Fitting a nanobody to a helix-turn-helix transcriptional regulator

A surface rich in carboxylates sets a binder a chemical problem: charged groups that lose their water need new polar partners, while the hydrocarbon between them needs a close, nonpolar cover. One helical site on a helix-turn-helix transcriptional regulator from Nitrososphaeria has this mixed character. All structures and binding outcomes described here are computed predictions, and none has been measured.

Target sequence: MSINIRKLSLKAKLFRGLADTTRLSILECLRNGERTTSEIVRETNQNQSNISNHLACLLDCGLVRNRREGKKVFYNLNNERVAKFLEESDIVLAEIISGLYKCVNYNDESTMINIRK

Starting nanobody: DVQLVESGGGLVQPGGSLRLSCAASESILNHYTMAWYRQGPGEQRELVAVIASSGRKAYADSVKGRFTISRDNAKNMVYLLMSNLRPEDTAVYYCNRFFGEPWGQGTQVTVSS

Predicted complex (target, then binder):
């Protein structure tokens, strides 16, 4: 039985959509409910153009959805399965965090994850 | 926002047990992965345990098998049951969301013979 490379490419695209600290911080905001762009900007302490660009990417890869109410646009996690995925990634991260520090320090200390603080 | 208050620390002999509590001011805990951290004298703060809103748990290797994290979402509480305590467990223990800031005062645990 062969591996379906097209499905693996889609899966890799999903993970690349997640592989950015700004996009991850946006997703963390949305775990607590829907937000406008302004609320996300405030909660992430980032500039609006940067947040807007990352929201567009998250929309394109299907990790978030939006809805319009009057003149406001609200963003939310696309569905409950995305929320559960983020929750599981917390557990996986907590279990492997010491290995991640070793990998980052061995390969590139400038990208060190500082979760311990 | 949400206030988190740690309690239950104290002085205990090696091999003893303590139960730490973390009280939240509101039900916001229902949606977050919660964590216990600790910081020993002159050390950096380190992760001890996490618990997802679903109840799934993970532990640092140094405490696995000795510590148990739990949560009561109805009471807005997170707990850390510490058993078979060792002198190296001496630290200020902090409760927070897994990616949260700022930090509270913590609760001091001292394990000495």
């Amino acid at each position: 039985m062969s591996i379906n490379i097209r499905k693996l490419s889609l899966k890799a695209k999903l993970f690349r959509g997640l592989a950015d600290t700004t996009r991850l911080s946006i997703l963390e905001c949305l775990r607590n409910g829907e937000r406008t762009t302004s609320e996300i900007v405030r909660e992430t302490n980032q500039n609006q153009s940067n947040i807007s660009n990352h929201l567009a990417c998250l929309l394109d890869c299907g990790l978030v959805r939006n809805r319009r109410e009057g003149k406001k646009v609200f963003y939310n996690l696309n569905n409950e399965r995305v929320a559960k995925f983020l929750e599981e990634s917390d557990i996986v991260l907590a279990e492997i965090i010491s290995g991640l520090y070793k990998c980052v320090n061995y390969n590139d200390e400038s990208t060190m994850i500082n979760i311990r603080k | 926002d949400v206030q988190l208050v740690e309690s239950g620390g104290g002085l205990v002999q090696p091999g003893g047990s303590l139960r730490l509590s973390c009280a939240a001011s509101e039900s916001i805990l229902n949606h977050y992965t919660m964590a216990w951290y600790r910081q020993g004298p002159g050390e950096q703060r380190e992760l001890v345990a996490v618990i997802a809103s679903s109840g799934r748990k993970a532990y640092a290797d140094s405490v696995k098998g000795r510590f148990t994290i739990s949560r009561d979402n109805a009471k807005n509480m997170v707990y850390l049951l510490m058993s078979n305590l060792r002198p190296e467990d001496t630290a200020v223990y902090y409760c927070n969301r897994f990616f949260g800031e700022p930090w509270g005062q913590g609760t001091q645990v001292t394990v000495s013979s």

Residues are numbered sequentially along each chain, not by an antibody scheme. At the start, the binder's CDR1 loop lies by target Arg31 and Asn32, and CDR2 runs along target Glu87, Glu88 and Ile91. The phenylalanines at CDR3 positions 98 and 99 together cover target Glu28, Asp90, Leu93 and Ala94. Each step alters the incumbent, the best design so far, and is judged against it.

1. Ala52 to Gly with Phe99 to Leu gives stronger predicted binding than the starting design. Both side chains shrink. In CDR2, Ala52 rests against target Glu87 and Ile91, which glycine only brushes. In CDR3, Phe99 covers target Glu28, Asp90 and Leu93, whereas leucine just reaches Leu93. The binder shifts, so less bulk may let it settle better, but neither change can be credited alone. Both are kept.

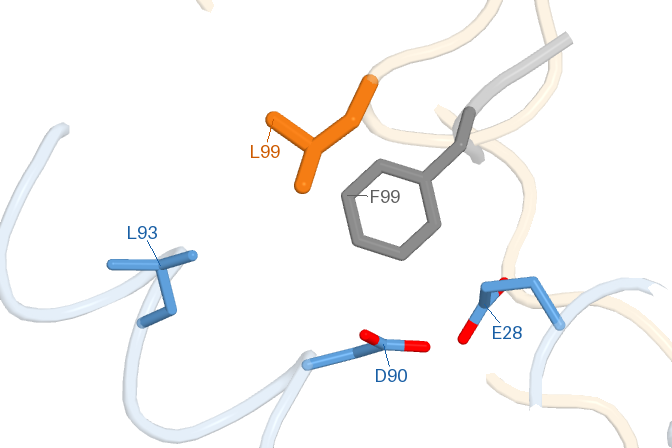
Phe99 to Leu beside target Glu28, Asp90 and Leu93, with the old side chain in gray, the new in orange and target residues in blue. Each close-up shows one of several predicted models, with close polar atoms joined by dashes; the description keeps to bonds found in a majority of the models.

2. If Arg56 to Tyr is engineered into CDR2, the target is predicted to find the binder a far looser partner. Arginine forms a salt bridge with target Glu88 and lies against Ile91. With tyrosine, no reliable binding arrangement emerges, so there are no new contacts to interpret. A rigid ring may suit this spot less well than a flexible chain. Arg56 stays.

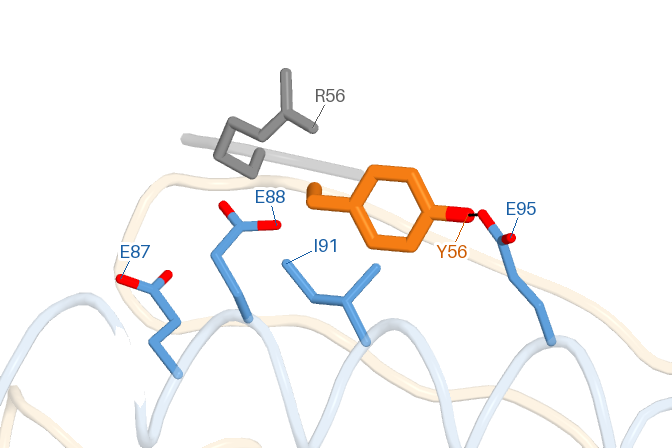
Arg56 to Tyr near target Glu87, Glu88, Ile91 and Glu95.

3. Computed for Gly52 to Pro with Phe98 to Leu: weaker binding to the target. Proline, like glycine, hardly meets target Glu87. Phe98 spans target Asp90, Leu93 and Ala94, but leucine meets Ile91 and Ala94 in a different binding orientation. Either the loss of the broad ring or a stiffer CDR2 backbone could be responsible, and the pair is dropped.

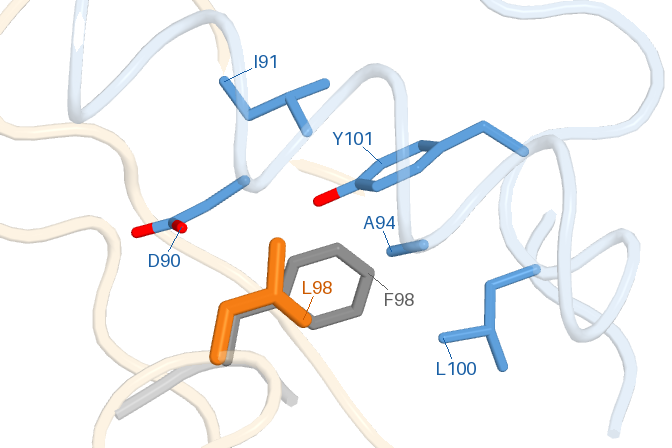
Phe98 to Leu, with the old binder laid onto the new pose, near target Asp90, Ile91 and Ala94.

4. Assuming the binder acquires His31 to Gly in CDR1, the complex is predicted to be more stable. Histidine only grazes target Arg31 and Asn32, while glycine makes a backbone hydrogen bond to Arg31. Binder Tyr32 gains a hydrogen bond to target Asn32, although binder Ile28 leaves that residue and binder Ser53 loses a hydrogen bond to target Glu87. Removing the side chain probably lets the loop's backbone approach more closely. Gly31 joins the incumbent.

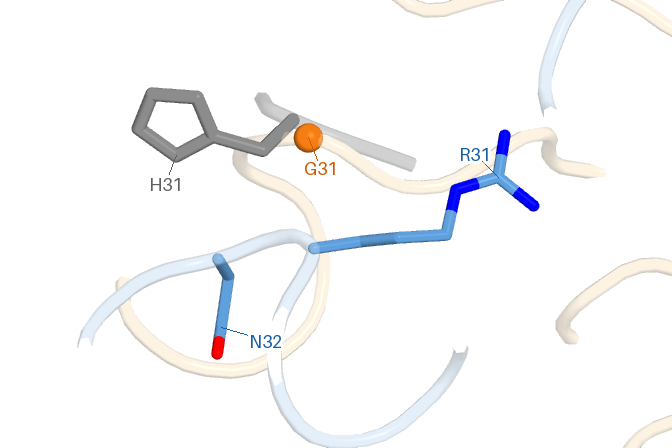
His31 to Gly beside target Arg31 and Asn32.

5. If Glu101 to Gly is made in CDR3, the binder is expected to bind better. Neither residue contacts the target steadily, so the effect appears indirect. The binder shifts: its Tyr32 trades the hydrogen bond to target Asn32 for contact with target Glu28, its Ser53 regains the bond to target Glu87, and its Arg97 loses a salt bridge to target Glu28. Shedding negative charge near an acidic site may help, as may a more flexible loop. The change is kept.

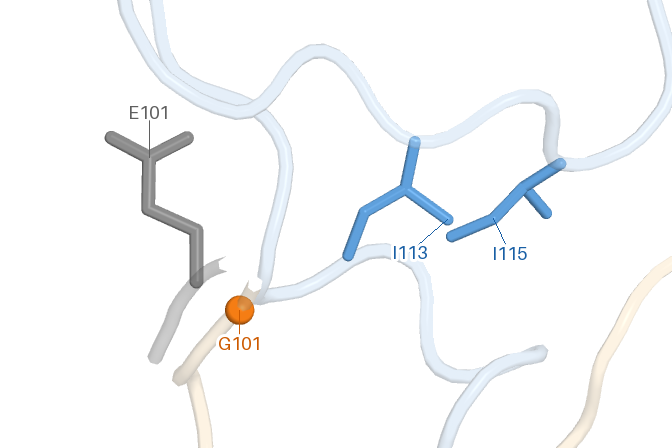
Glu101 to Gly, shown with target Ile113 and Ile115.

6. With Leu29 to Phe, Asn30 to Lys and Arg56 to Ser in place, predicted binding is stronger than for the incumbent. Position 29 has no steady target contact before or after. Asn30 leans on target Asn32, whereas Lys30 hydrogen-bonds to it through the backbone, and another backbone bond to Asn32 passes from binder Ser27 to binder Glu26. Ser56 replaces the salt bridge to target Glu88 with a hydrogen bond and still meets Ile91. The salt bridge is thus dispensable here, though the gain cannot be apportioned. All three changes are carried forward.

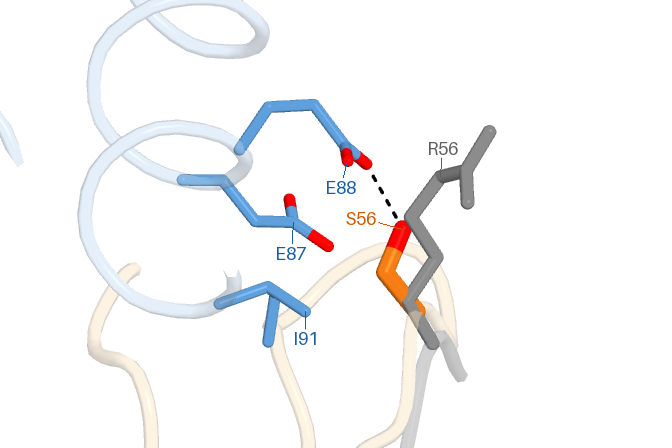
Arg56 to Ser beside target Glu87, Glu88 and Ile91.

7. Lys30 to Asn with Gly31 to Phe is far weaker than the incumbent in the prediction. Phenylalanine presses against target Arg31 and Asn32, where glycine by now only skims Arg31. Yet binder positions 26 and 30 lose their backbone bonds to Asn32, and binder Tyr32 parts from target Glu28 and Arg31. The ring may wedge the loop away, although the asparagine could contribute. Neither change is kept.

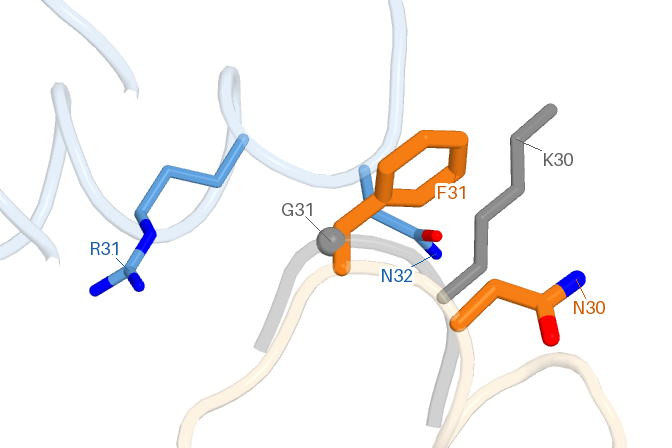
Gly31 to Phe and Lys30 to Asn beside target Arg31 and Asn32.

8. Engineering in Tyr32 to Thr, Ser54 to Thr and Tyr59 to Phe makes the binder a looser predicted partner. Tyr32 hydrogen-bonds to the backbone of target Glu28 and lies across Glu28, Arg31 and Asn32. Threonine scarcely reaches the last two, and binder Glu26 loses its bond to Asn32. In CDR2, Thr54 retains serine's bonds to target Glu87 and adds one to Lys84, while position 59 stays at the fringe of target Ser98. The missing Tyr32 ring is the likeliest cause, though it is not isolated. The incumbent stands.

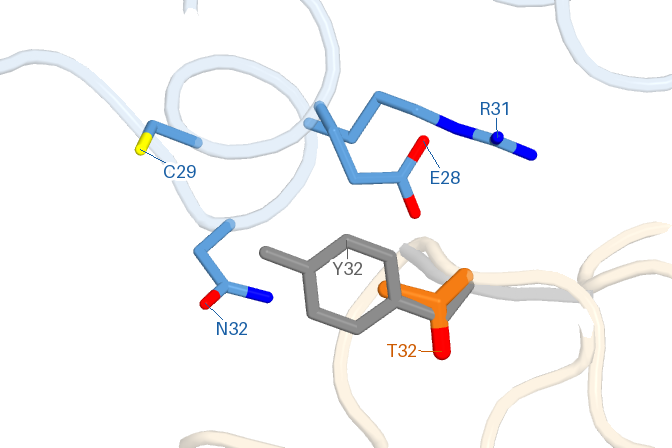
Tyr32 to Thr beside target Glu28, Cys29, Arg31 and Asn32.

9. Computed for Gly52 to Met: much weaker binding. Methionine makes fuller contact with target Glu87 and Ile91 than glycine does, but the binder moves. Its Ser54 loses a backbone bond to Glu87, and its Glu26 and Lys30 lose theirs to target Asn32. A long side chain here seems to prop the surfaces apart, with costs as far away as CDR1. Gly52 stays.

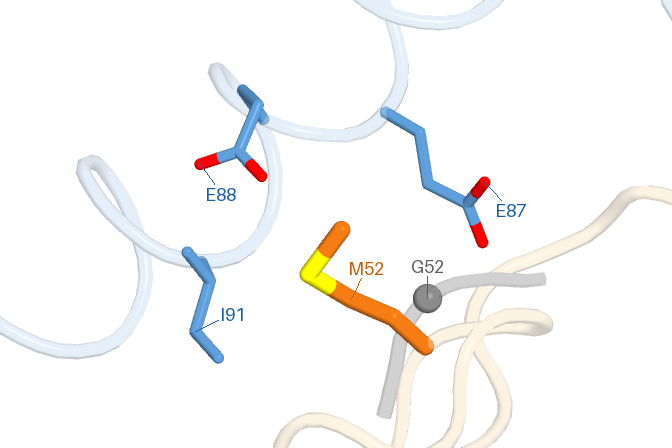
Gly52 to Met beside target Glu87, Glu88 and Ile91.

10. Assuming Tyr32 to Thr, Val50 to Pro and Phe98 to His, the modelled complex is far less stable. Threonine again gives up tyrosine's hold on target Glu28, Arg31 and Asn32. Pro50 adds target Ile91 to valine's contact with Ala94. His98 hydrogen-bonds to the backbone of target Asp90 but lacks phenylalanine's contact with Leu93. The binder shifts, and its Glu26 lets go of target Asn32. Lost aromatic packing or proline strain could each be costly, and all three changes are discarded.

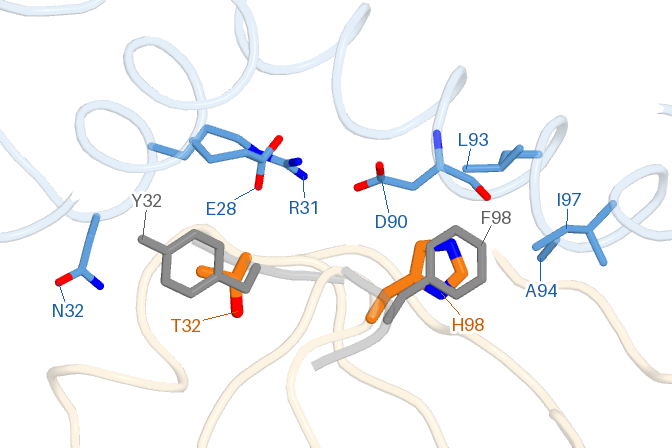
Phe98 to His and Tyr32 to Thr among target Glu28, Arg31, Asn32, Asp90, Leu93 and Ala94.

11. If Ser27 to Thr is made in CDR1, the binder is predicted to bind about equally well. Both residues have only glancing contact with target Asn32, so the added methyl group probably has little to gain or disturb. The incumbent retains Ser27.

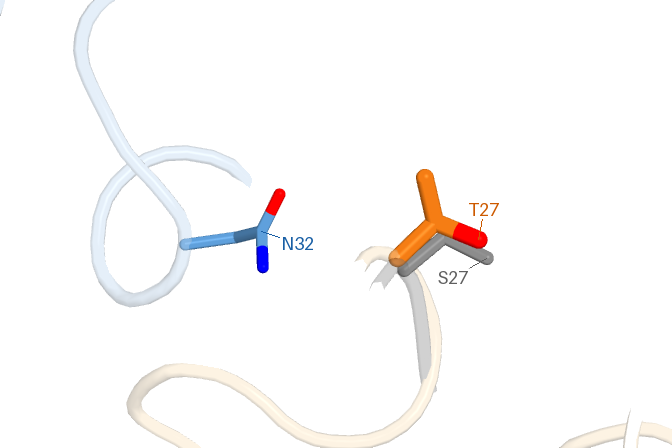
Ser27 to Thr near target Asn32.

12. With Ala58 to Asp in CDR2, predicted binding is about the same as for the incumbent. Alanine sits against target Glu95, and aspartate brings a like charge close to it. Meanwhile binder Val50 gains contact with target Ile91. That may offset the repulsion, or water may screen the charges; the contacts do not settle the matter. Ala58 stays.

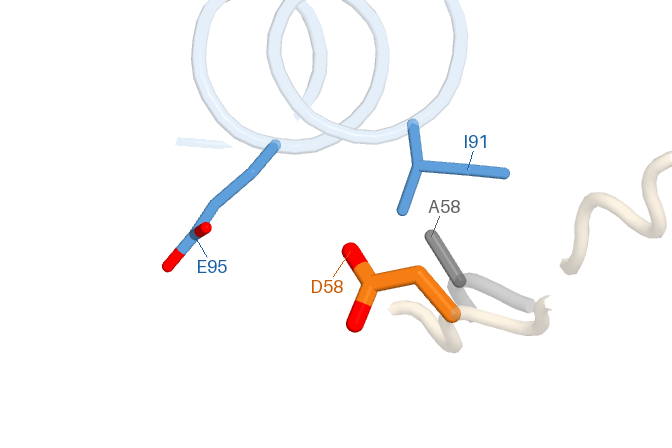
Ala58 to Asp near target Ile91 and Glu95.

13. Ser53 to Trp with Ser56 to Thr is roughly equivalent to the incumbent in predicted binding. Tryptophan loses serine's side-chain hydrogen bond to target Glu87 but keeps the backbone one. Thr56 bonds to target Lys84 instead of Glu88 and remains against Ile91. Binder Leu99, which lies against target Glu28 in the incumbent, loses that contact. Tolerance of so large a ring suggests that position 53 has room to spare. The pair is not adopted.

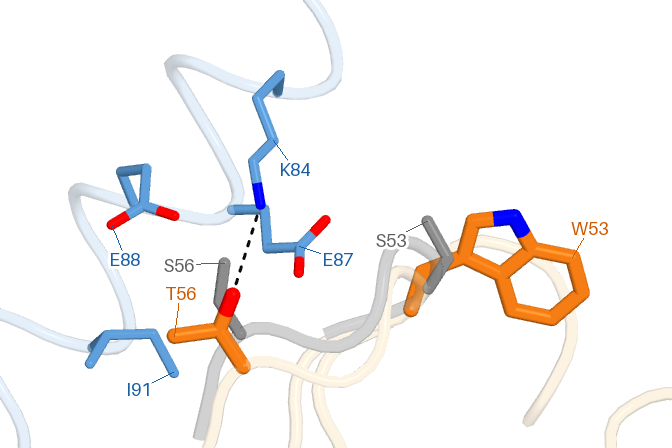
Ser56 to Thr and Ser53 to Trp beside target Lys84, Glu87, Glu88 and Ile91.

14. If Gly52 to Val, Ser53 to Ala and Ser56 to Thr are engineered in, the target is expected to find the binder an essentially unchanged partner. Valine nestles against target Glu87 and Ile91. Positions 53 and 56 lose their hydrogen bonds to target Glu87 and Glu88, though Thr56 still meets Ile91. The binder shifts, and its Ala58 leaves target Glu95. New packing may balance lost polar contacts, and in this company position 52 accepts a compact side chain. The incumbent is unchanged.

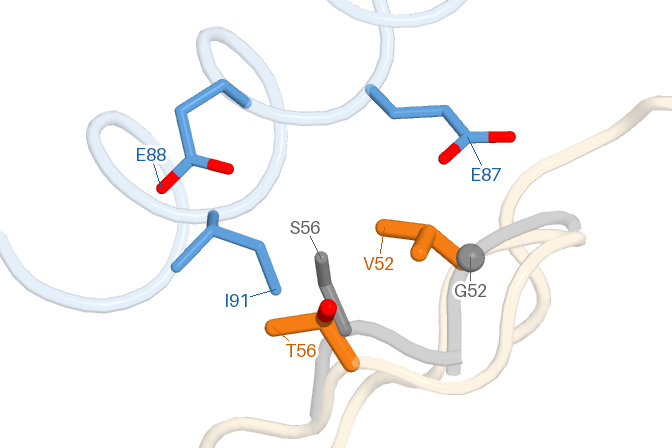
Ser56 to Thr and Gly52 to Val beside target Glu87, Glu88 and Ile91.

15. Computed for Ser56 to Thr alone: practically unaltered binding. The hydrogen bond moves from target Glu88 to Lys84, and contact with Ile91 persists. Either small hydroxyl side chain apparently serves, with little preference between partners. Ser56 stays.

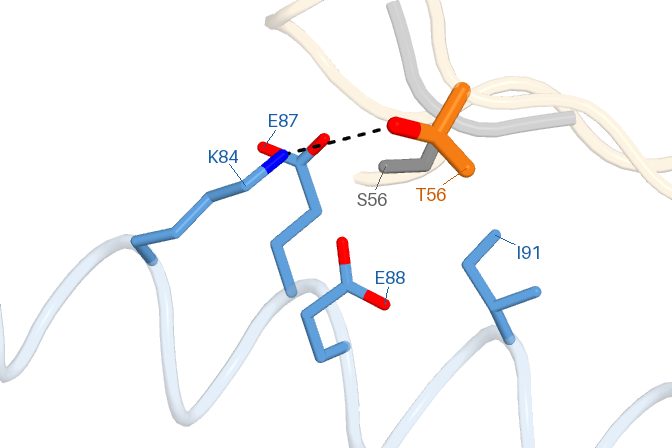
Ser56 to Thr beside target Lys84, Glu87, Glu88 and Ile91.

16. Assuming the binder acquires Gly31 to Gln, the complex is predicted to be far less stable. Glutamine lies more fully against target Arg31, but binder Glu26 and Lys30 lose their backbone bonds to target Asn32, and binder Tyr32 leaves target Glu28. This single change reproduces much of the disruption in step 7. Histidine, phenylalanine and glutamine all appear in designs that trail their glycine counterparts, suggesting a need for close approach or for a backbone shape that glycine adopts easily. Gly31 stays.

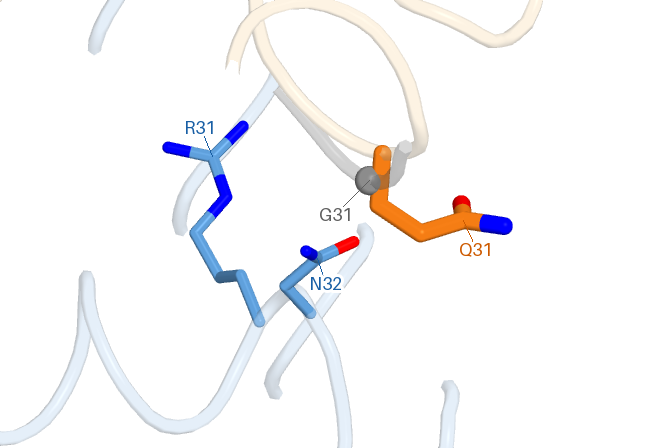
Gly31 to Gln beside target Arg31 and Asn32.

17. If Lys30 to Pro is made, the binder is predicted to bind far worse. Proline only brushes target Asn32, and the backbone bonds from both position 30 and binder Glu26 disappear. Proline lacks an amide hydrogen and restricts backbone rotation, either of which could undo this arrangement. The change is dropped.

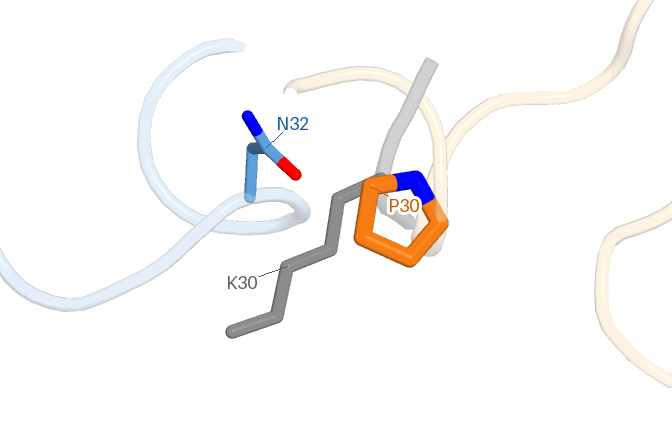
Lys30 to Pro beside target Asn32.

18. With Glu26 to Asp and Lys30 to Ser in CDR1, predicted binding is about the same as for the incumbent. Both new residues preserve the backbone hydrogen bonds to target Asn32. Set beside the proline result, this suggests that the main chain at position 30 matters more than lysine's charge. Glu26 and Lys30 remain.

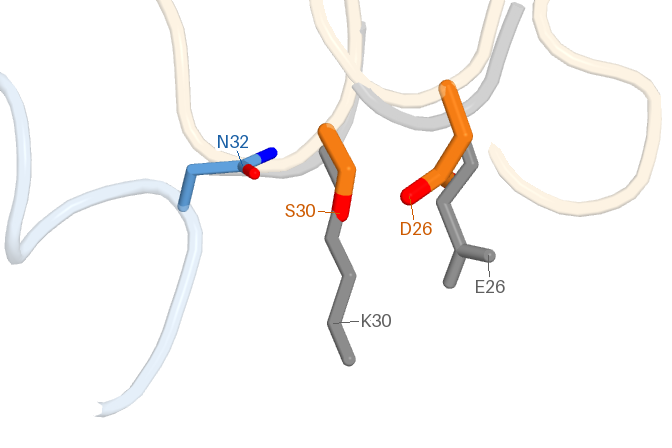
Lys30 to Ser and Glu26 to Asp beside target Asn32.

19. Ser53 to Asp is about equivalent to the incumbent in predicted binding. Aspartate gives up serine's side-chain bond to target Glu87 and keeps the backbone bond. Despite the like charges, no clear penalty appears, which fits the tolerance of tryptophan and alanine here and suggests a side chain free to face solvent. Ser53 stays.

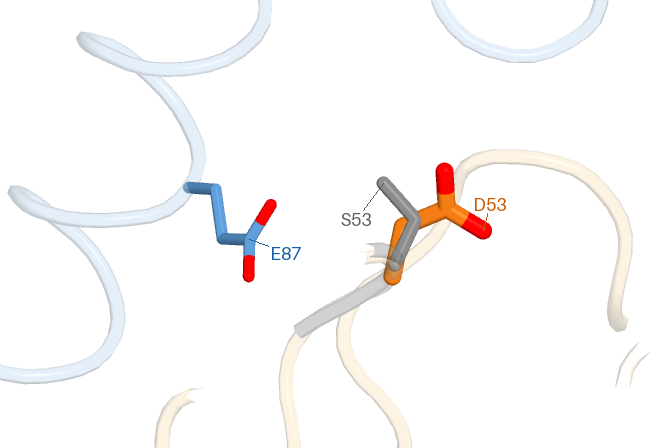
Ser53 to Asp beside target Glu87.

The best design overall is the incumbent established in step 6, carrying Leu29 to Phe, Asn30 to Lys, His31 to Gly, Ala52 to Gly, Arg56 to Ser, Phe99 to Leu and Glu101 to Gly. Its interface is modelled with confidence, and its predicted binding is far stronger than that of the starting nanobody.

Final sequence: DVQLVESGGGLVQPGGSLRLSCAASESIFKGYTMAWYRQGPGEQRELVAVIGSSGSKAYADSVKGRFTISRDNAKNMVYLLMSNLRPEDTAVYYCNRFLGGPWGQGTQVTVSS

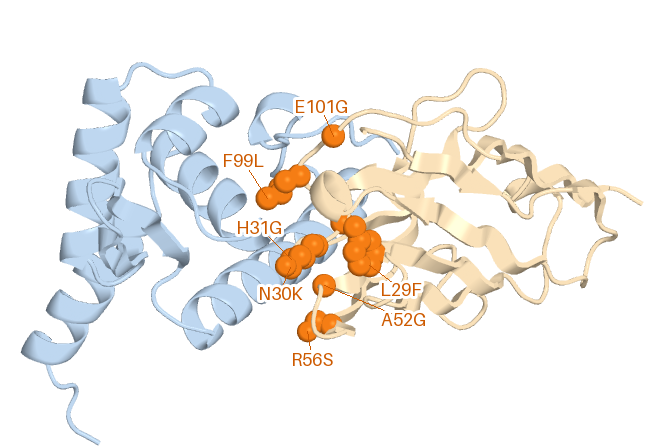
The whole final complex, with the target in pale blue, the binder in pale orange and the side chains that differ from the start as orange spheres.

The predictions favor a binder that brings its backbone close to this target. In CDR1, that means glycine at 31 and main-chain hydrogen bonds from positions 26 and 30 to target Asn32, with some freedom in those two side chains. Binder Tyr32 supplies a broad ring over target Glu28, Arg31 and Asn32, and binder Phe98 another over target Asp90, Leu93 and Ala94. Both appear worth keeping, although neither is replaced in isolation. Binder Thr33, never varied, hydrogen-bonds to target Arg31 and Asp90.

In CDR2, the predictions favor a compact residue at 52, a hydroxyl side chain at 54 for target Glu87, and serine or threonine at 56 against target Ile91. Positions 27, 53 and 58 tolerate the substitutions tried, and glycine is preferred to glutamate at 101 in CDR3. They disfavor proline at 30, bulky residues at 31, methionine at 52 and tyrosine at 56. Above all, they disfavor added side-chain contact that costs the backbone its hydrogen bonds to target Asn32.